The target is an aminotransferase class I/class II domain-containing protein from Megamonas, possibly a single domain of it: MFKRRDYFKEDRQKPWSIKDEPVTCEALADTEARTYPDMFEAYKNFAQTYNLSRDSFILTNGCENAVRIIFEALRPKYAYIENPSWGLVEVLTNGLLYPRPEETPEEKRIFLVDYEFKNEKFVLGDYPLKLPQENSLFYVTDKYNNVFEHEVLQDRNEYAKYTIVDETYSAKILRDSNREIPENVFVIGSYSKFCGAGIRLGYILYNPKWNNLMQLLREECISKLAEKYTSIHMPEIHLPEFDGDFVCKSNNYVIVKADSYTGDKRRINREFEVSGIKFYKLGLSLK

The starting design is a 63-residue helical minibinder: MLDEGIEFMKRHGAPSRREMVRALLELDEDDLEEYFREEFPDVDPTEFEALRRLKRAFEELRE

The two are predicted to dock like this:
Amino acid sequence: MFKRRDYFKEDRQKPWSIKDEPVTCEALADTEARTYPDMFEAYKNFAQTYNLSRDSFILTNGCENAVRIIFEALRPKYAYIENPSWGLVEVLTNGLLYPRPEETPEEKRIFLVDYEFKNEKFVLGDYPLKLPQENSLFYVTDKYNNVFEHEVLQDRNEYAKYTIVDETYSAKILRDSNREIPENVFVIGSYSKFCGAGIRLGYILYNPKWNNLMQLLREECISKLAEKYTSIHMPEIHLPEFDGDFVCKSNNYVIVKADSYTGDKRRINREFEVSGIKFYKLGLSLK
Amino acid sequence: MLDEGIEFMKRHGAPSRREMVRALLELDEDDLEEYFREEFPDVDPTEFEALRRLKRAFEELRE
């Protein structure tokens, strides 16, 4: 596992780009930079932008912040993480479950649930062990397959009490903002992949039963730049054509079999292996 | 009812609101009373009872 500092140093210097979907909102003017963000207006604006009830969401400083807040609210003892997934999520979850890293835990509390590649699809494998359901959380991402919206998500209550659904790449909020969120599900997303990682604007959507707790746990402040973006829809992104046999795609990337890709190597955001087969995640930006 | 506990947390919680929520979720009621008496010596019995109701509501959420 990479040290957190080394991981961010390499990835944070790479431009991820929305070159095909220019941001229409300019950077902060000097007069704007001199004012404190207005959190009441930020929440009002975000609710209006996506037609959300004020009792069904909070704003965050991106998805890492969102995960921390959810762990504070739910205080799970055990975590399942899809593998592969967001590269930082295992490091983040480890730090949240084991806040004193010098202490060796006597029991394993973090479990990877591996994908398999079958019939030209990624399918979620079996859970490695049966665990207590009562104090457990499952992290689900839309990053590497279509499992996010599959019937498997509906069955996760049998394996974990709570679910975080990370929709950062699908941005389902753009198409289905009136969703009823199940009581045991917390949906997270972010402007990082659509507008810019430096904006630090994300969200948690949840069932209204949680609103009193979530409002107490929300950040006291987001940046003035993030406030400005609460009035702005994340833009739709149109993928260019990619070479190769793509397996799945989202708004911002495709996944191809590595041996089928003959295009520009600078588009290779990640490589990974599932079931002995190598894949590339191809992004919009040229490295 | 829950509004009173929520208003207490908002009035007194910045900048330590998260620590107070942690106390609500982790401590039993006796330890919680001691925690809030140390942090807010002037807490009256009605305010503490509102916090106990809030604690029970949050526990019920997670059951």

The site centres on a helical stretch of the target bearing Trp210, Leu213, Leu216 and Leu217, with charged residues such as Glu72, Arg75 and Glu219 nearby. In the starting model, the binder meets this surface with helices 1, 2 and 4. All structures and binding effects here come from computation rather than measurement. Each candidate is made from the best design so far, the incumbent, and compared with it.

## Candidate 1: Lys10→Met + Ala50→Gly

Binder Lys10, in helix 1, only grazes target Leu216, and Ala50, in helix 4, has no lasting contact. When these edits are applied, binding is predicted to strengthen, and the candidate becomes the incumbent.

Neither new residue touches the target consistently. Elsewhere, binder Leu25 shifts from target Arg75 to Leu213, while binder Met9 and Phe58 leave target Leu216. These contacts do not clearly explain the gain.

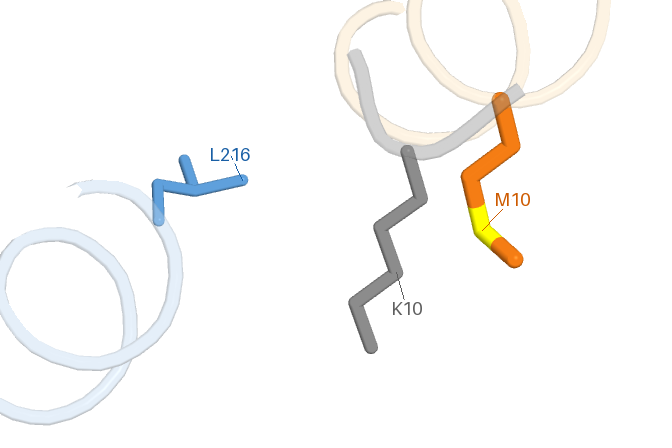
Lys10→Met near target Leu216, with the old side chain in gray, the new one in orange and the target in blue. Throughout, dashed lines are the polar contacts of just the one model drawn; the text goes by what most predictions agree on, which may be fewer bonds.

## Candidate 2: Leu25→Glu + Arg62→Phe

Binder Leu25, in helix 2, rests on target Leu213. Binder Arg62, in helix 4, lies against target Leu74 and Trp210, forms backbone hydrogen bonds to Lys161 and Tyr162, and sits near the similarly charged Arg75. Following these edits, the complex shows greatly impaired predicted binding, so the incumbent stays.

No reliable binding pose emerges. A carboxylate may be costly beside a target leucine, or a rigid ring may not fit where flexible arginine does.

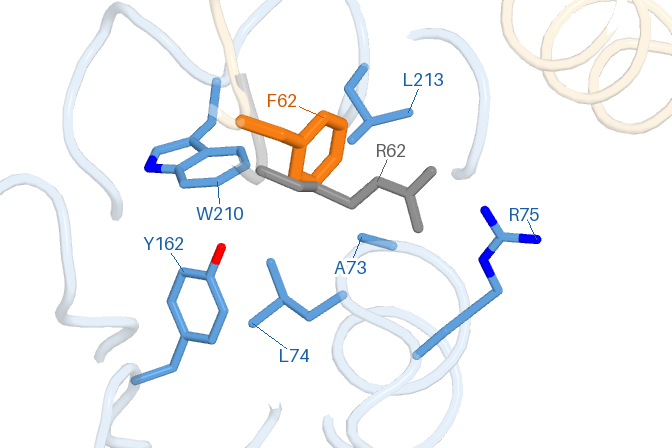
Arg62→Phe among target Leu74, Arg75, Tyr162 and Trp210.

## Candidate 3: Arg22→Asn + Leu54→Ala

Binder Arg22, in helix 2, forms a salt bridge with target Glu72, while Leu54, in helix 4, brushes target Leu216. Were the binder to take on both edits, the expected result would be a large loss of binding. Neither is kept.

The binder cannot be placed with confidence. Short, neutral asparagine cannot replace the salt bridge, and trimming Leu54 may loosen the binder's own helical packing. Either could contribute.

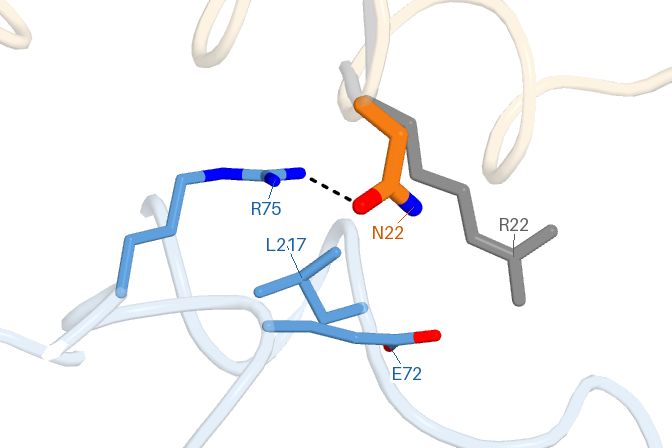
Arg22→Asn with target Glu72, Arg75 and Leu217.

## Candidate 4: Phe58→Val + Leu61→Tyr

Both positions lie in binder helix 4, where Phe58 contacts target Leu213 and Leu61 nestles among target Lys209, Trp210 and Leu213. As far as predicted binding goes, this pair is strongly detrimental, and it is dropped.

The modelled arrangement is too uncertain to give contacts. Shrinking one side chain while enlarging another a helical turn away plausibly spoils the fit around target Leu213.

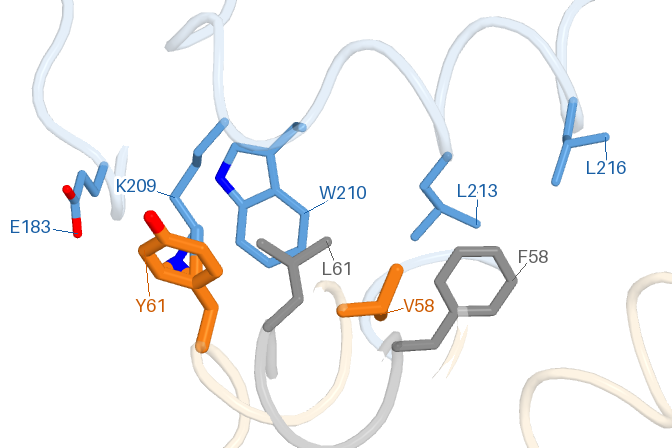
Phe58→Val + Leu61→Tyr facing target Lys209, Trp210, Leu213 and Leu216.

## Candidate 5: Glu26→Asp + Leu61→Lys

Binder Glu26, in helix 2, lies along target Arg75 and forms a salt bridge with it. Binder Leu61 touches target Lys209, Trp210 and Leu213. As I read the prediction, these edits are a large loss for binding, and the incumbent stands.

There is no dependable pose to inspect. Lysine probably suffers from bringing a positive charge onto a nonpolar patch beside target Lys209. Aspartate keeps its negative charge but has less reach than glutamate.

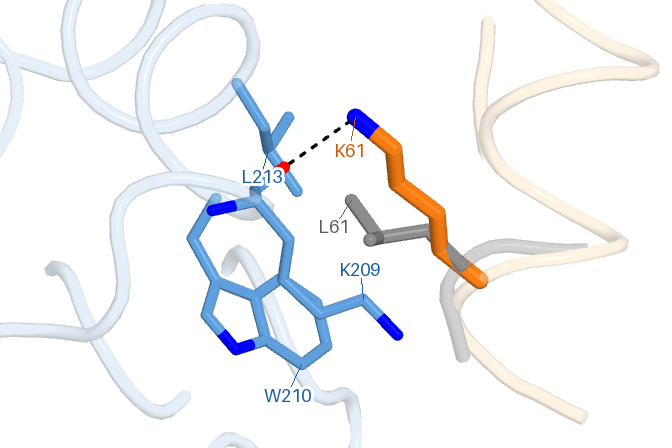
Leu61→Lys beside target Lys209, Trp210 and Leu213.

## Candidate 6: Val21→Phe + Glu63→Asp

Binder Val21, in helix 2, sits against target Leu216 and Leu217, and the terminal Glu63 just reaches target Lys161. When these edits are applied, modelled binding weakens sharply, so they are discarded.

The complex has no well-defined geometry. The likelier cause is a phenyl ring crowding a space that suits valine, though the conservative edit at the terminus cannot be excluded.

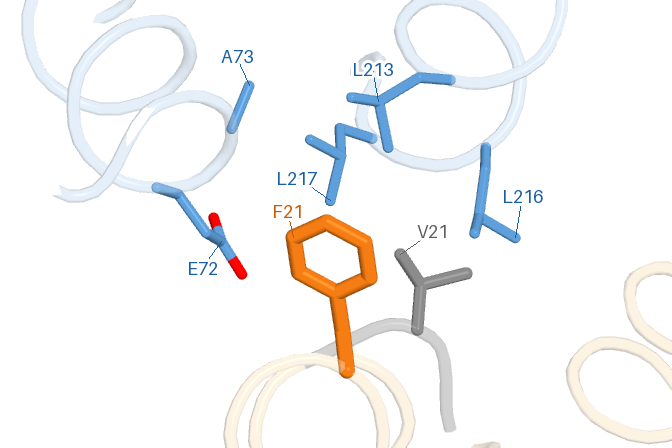
Val21→Phe with target Ala73, Leu213, Leu216 and Leu217.

## Candidate 7: Arg22→Pro

Here binder Arg22, the salt-bridge partner of target Glu72, changes alone. Following this edit, the complex shows impaired predicted binding, and arginine stays.

Proline makes no sustained contact, although binder Met9 regains target Leu216 and binder Leu25 regains target Arg75. Both replacements at position 22 remove the charge pair, which suggests that it is useful. Proline may also strain the helix, since it lacks a backbone amide hydrogen.

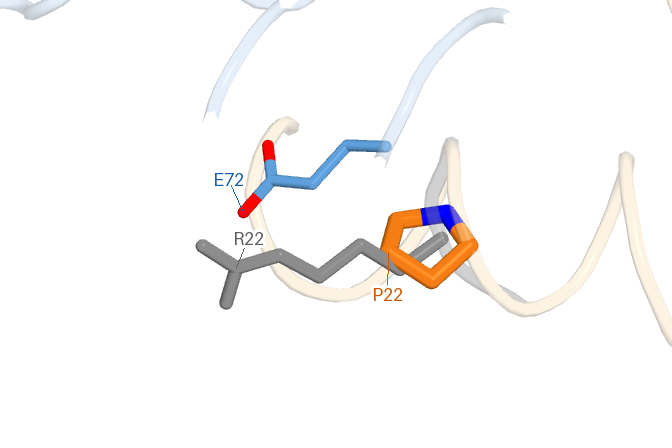
Arg22→Pro opposite target Glu72.

## Candidate 8: Phe58→Ile + Arg62→Lys

Binder Phe58 touches target Leu213, and binder Arg62 leans on target Leu74 and Trp210. The computed verdict on this variant is detrimental, so it is set aside.

Ile58 still meets target Leu213. Lys62 keeps target Trp210 and the backbone hydrogen bonds, and bonds to the backbone of target Ala73, but loses Leu74. Binder Leu61 gains a backbone hydrogen bond to target Lys209, while binder Leu25 leaves target Leu213. The added polar contacts may not repay the lost nonpolar packing.

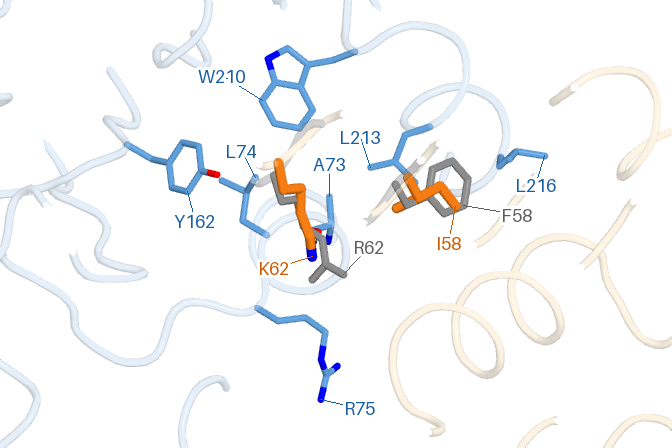
Phe58→Ile + Arg62→Lys with target Ala73, Leu74, Trp210 and Leu213.

## Candidate 9: Leu25→Trp + Arg62→Trp

In the incumbent, Leu25 covers target Leu213, and Arg62 spans target Leu74 and Trp210. Were the binder to take on both tryptophans, the predicted result would be a severe loss of binding. The incumbent is unchanged.

No trustworthy pose is found. Excess bulk is a reasonable guess, but both aromatic replacements at position 62 come with an edit at 25, so the blame cannot be divided.

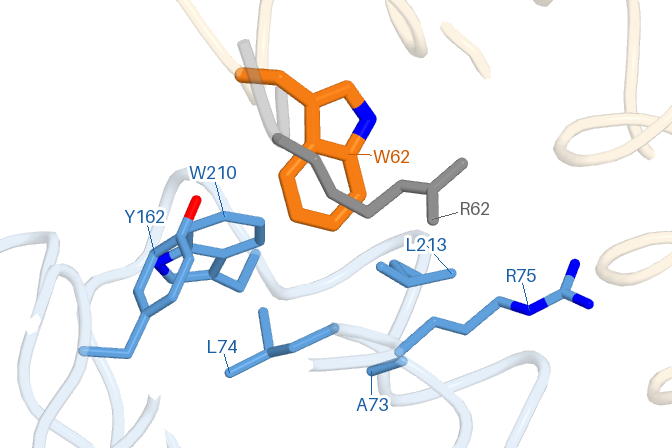
Arg62→Trp among target Leu74, Arg75, Tyr162 and Trp210.

## Candidate 10: Val21→Ala + Arg62→Val

Binder Val21 contacts target Leu216 and Leu217. Binder Arg62 contacts target Leu74 and Trp210, with backbone bonds to Lys161 and Tyr162. As far as modelled binding goes, the pair is detrimental and is not carried forward.

Ala21 still reaches both leucines, but Val62 retains only target Trp210. Binder Met9 and Arg18 gain contacts with target Leu216, and binder Phe58 with target Asn212. The smaller side chains probably fill the interface less well, and the lost backbone bonds may add to the cost.

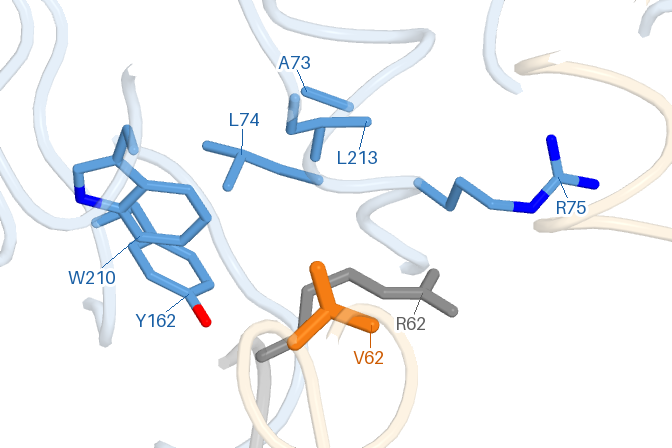
Arg62→Val with target Leu74, Tyr162 and Trp210.

## Candidate 11: Leu2→Ile + Arg62→Leu

Binder Leu2, in helix 1, skims target Asn212. Binder Arg62 holds its charge near target Arg75 while touching Leu74 and Trp210. On my reading of the prediction, this pair is a gain for binding, and it becomes the incumbent.

Ile2 remains marginal. Leu62 keeps target Leu74, Trp210 and the backbone bond to Lys161, though not that to Tyr162. Binder Leu25 moves from target Leu213 to Arg75, which binder Glu26 releases. Leucine plausibly preserves the packing without the charge repulsion, although its effect is not isolated.

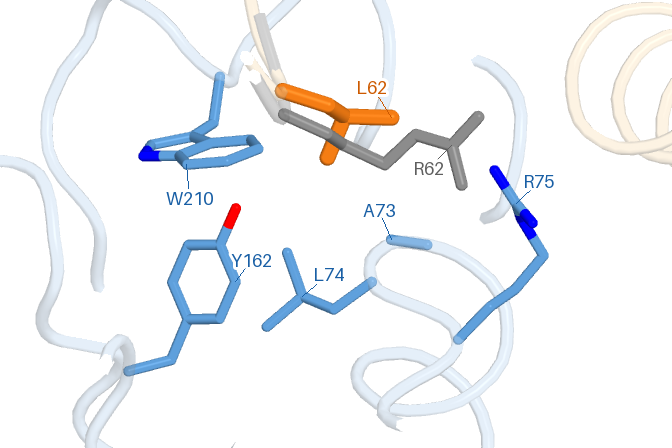
Arg62→Leu beside target Leu74, Arg75 and Trp210.

## Candidate 12: Gly13→Pro + Arg53→Ala

Neither binder Gly13, in the loop after helix 1, nor Arg53, in helix 4, has a persistent target contact. When these edits are applied, binding is expected to strengthen, and both join the incumbent.

Pro13 lightly touches target Glu220, and Ala53 makes no stable contact. Binder Ala14 now rests on Glu220 and forms a backbone hydrogen bond to it, while binder Met10 reaches target Leu216. Proline may stiffen the loop in a helpful shape, but Ala53 could also contribute.

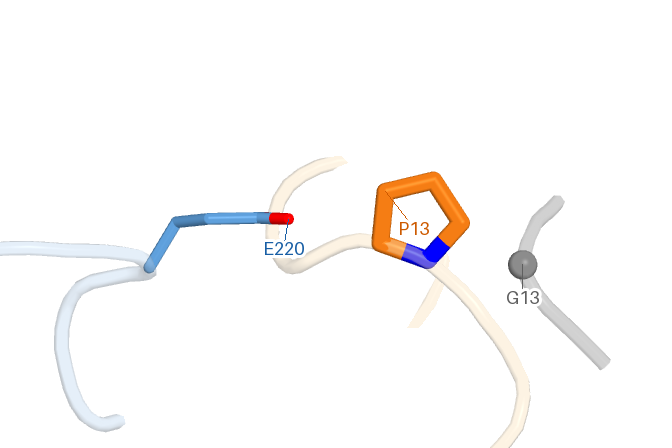
Gly13→Pro near target Glu220, with the old binder laid onto the new pose.

## Candidate 13: Leu25→Ile + Phe58→Asp

Binder Leu25 now lies against target Arg75, and binder Phe58 spreads over target Asn212, Leu213 and Leu216. Following these edits, the complex shows much poorer computed binding, so neither is retained.

The pose is unresolved. Burying aspartate against leucines would strip water from a charge without supplying a partner, a likely penalty. The branching of isoleucine may also disturb helix 2.

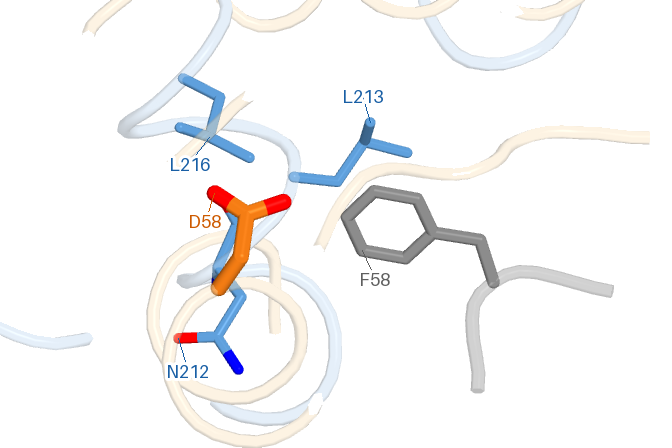
Phe58→Asp with target Asn212, Leu213 and Leu216, the variant laid onto the earlier design's pose.

## Candidate 14: Met9→Arg + Leu61→Ala

Binder Met9, in helix 1, touches target Leu216, and binder Leu61 fits among target Lys209, Trp210 and Leu213. The predicted verdict on this variant is strongly detrimental, and the incumbent remains.

No convincing placement results. Arginine brings charge to a nonpolar contact, and alanine probably leaves a gap. Tyrosine, lysine and alanine at position 61 all accompany large predicted losses, suggesting a preference for leucine, though each comes with another edit.

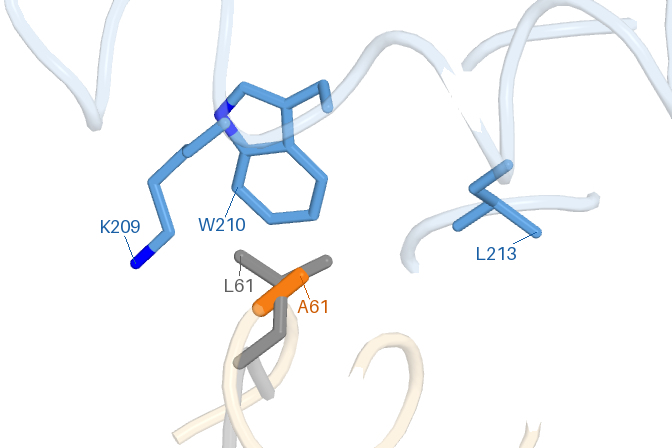
Leu61→Ala facing target Lys209, Trp210 and Leu213.

## Candidate 15: Ser16→Val

Binder Ser16, early in helix 2, has no regular contact with the target. Were the binder to take on valine here, the predicted result would be an improvement in binding. The edit is kept.

Val16 does not engage the target either. The gain belongs to this edit alone, but the contacts do not explain it.

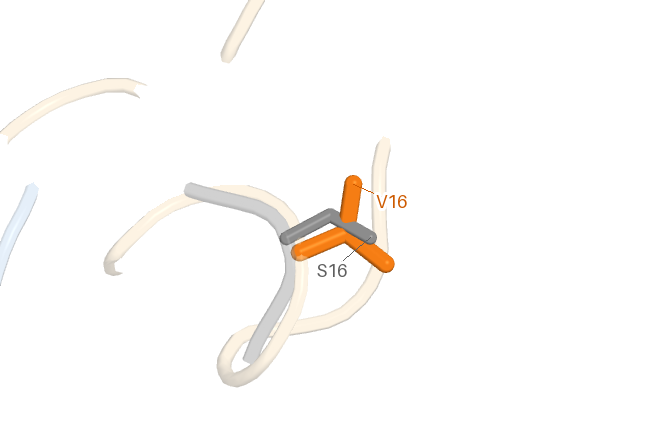
Ser16→Val, with no target residue close enough to be drawn.

## The final design and what the target favors

Candidate 15 is the best design overall, with far better predicted binding than the start and a confidently modelled interface. It carries Leu2→Ile + Lys10→Met + Gly13→Pro + Ser16→Val + Ala50→Gly + Arg53→Ala + Arg62→Leu.

Its sequence is: MIDEGIEFMMRHPAPVRREMVRALLELDEDDLEEYFREEFPDVDPTEFEGLRALKRAFEELLE

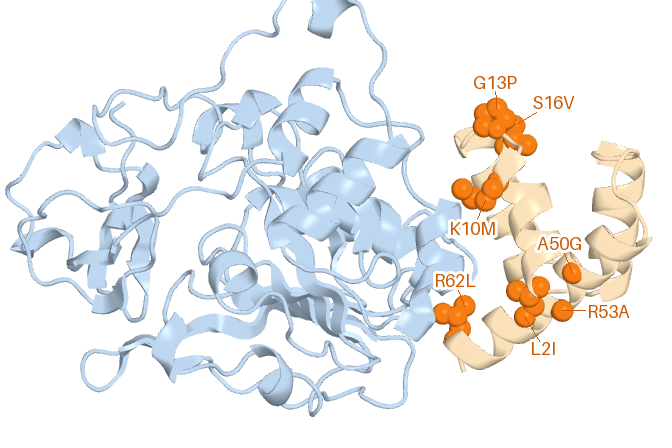
The whole final complex, with the target in pale blue, the binder in pale orange and the side chains that differ from the start as orange spheres.

The predictions favor a closely fitted nonpolar face. Binder Met9, Met10 and a compact Val21 cover target Leu216, with Val21 also reaching Leu217 and binder Ile6 resting on target Asn212. From helix 4, an aromatic Phe58 and leucines at 61 and 62 together cover target Leu213, Trp210 and Leu74.

Around this face, the predictions favor complementary polar groups. Binder Arg18 pairs with target Glu72 and Glu219, and binder Glu26 again pairs with target Arg75. Binder Arg17 bonds to the target backbone at Leu216 and Arg218, and the backbone of binder Ala14, next to Pro13, bonds to target Glu220. Binder Arg22 appears worth keeping, although its salt bridge is not among the final contacts.

Most evidence comes from paired edits, so the cautions are inferences. The predictions argue against charge at binder positions 9, 25, 58 and 61, aromatic bulk at 21, 25, 61 and 62, smaller side chains at 21, 58 and 61, valine at 62, and proline at 22.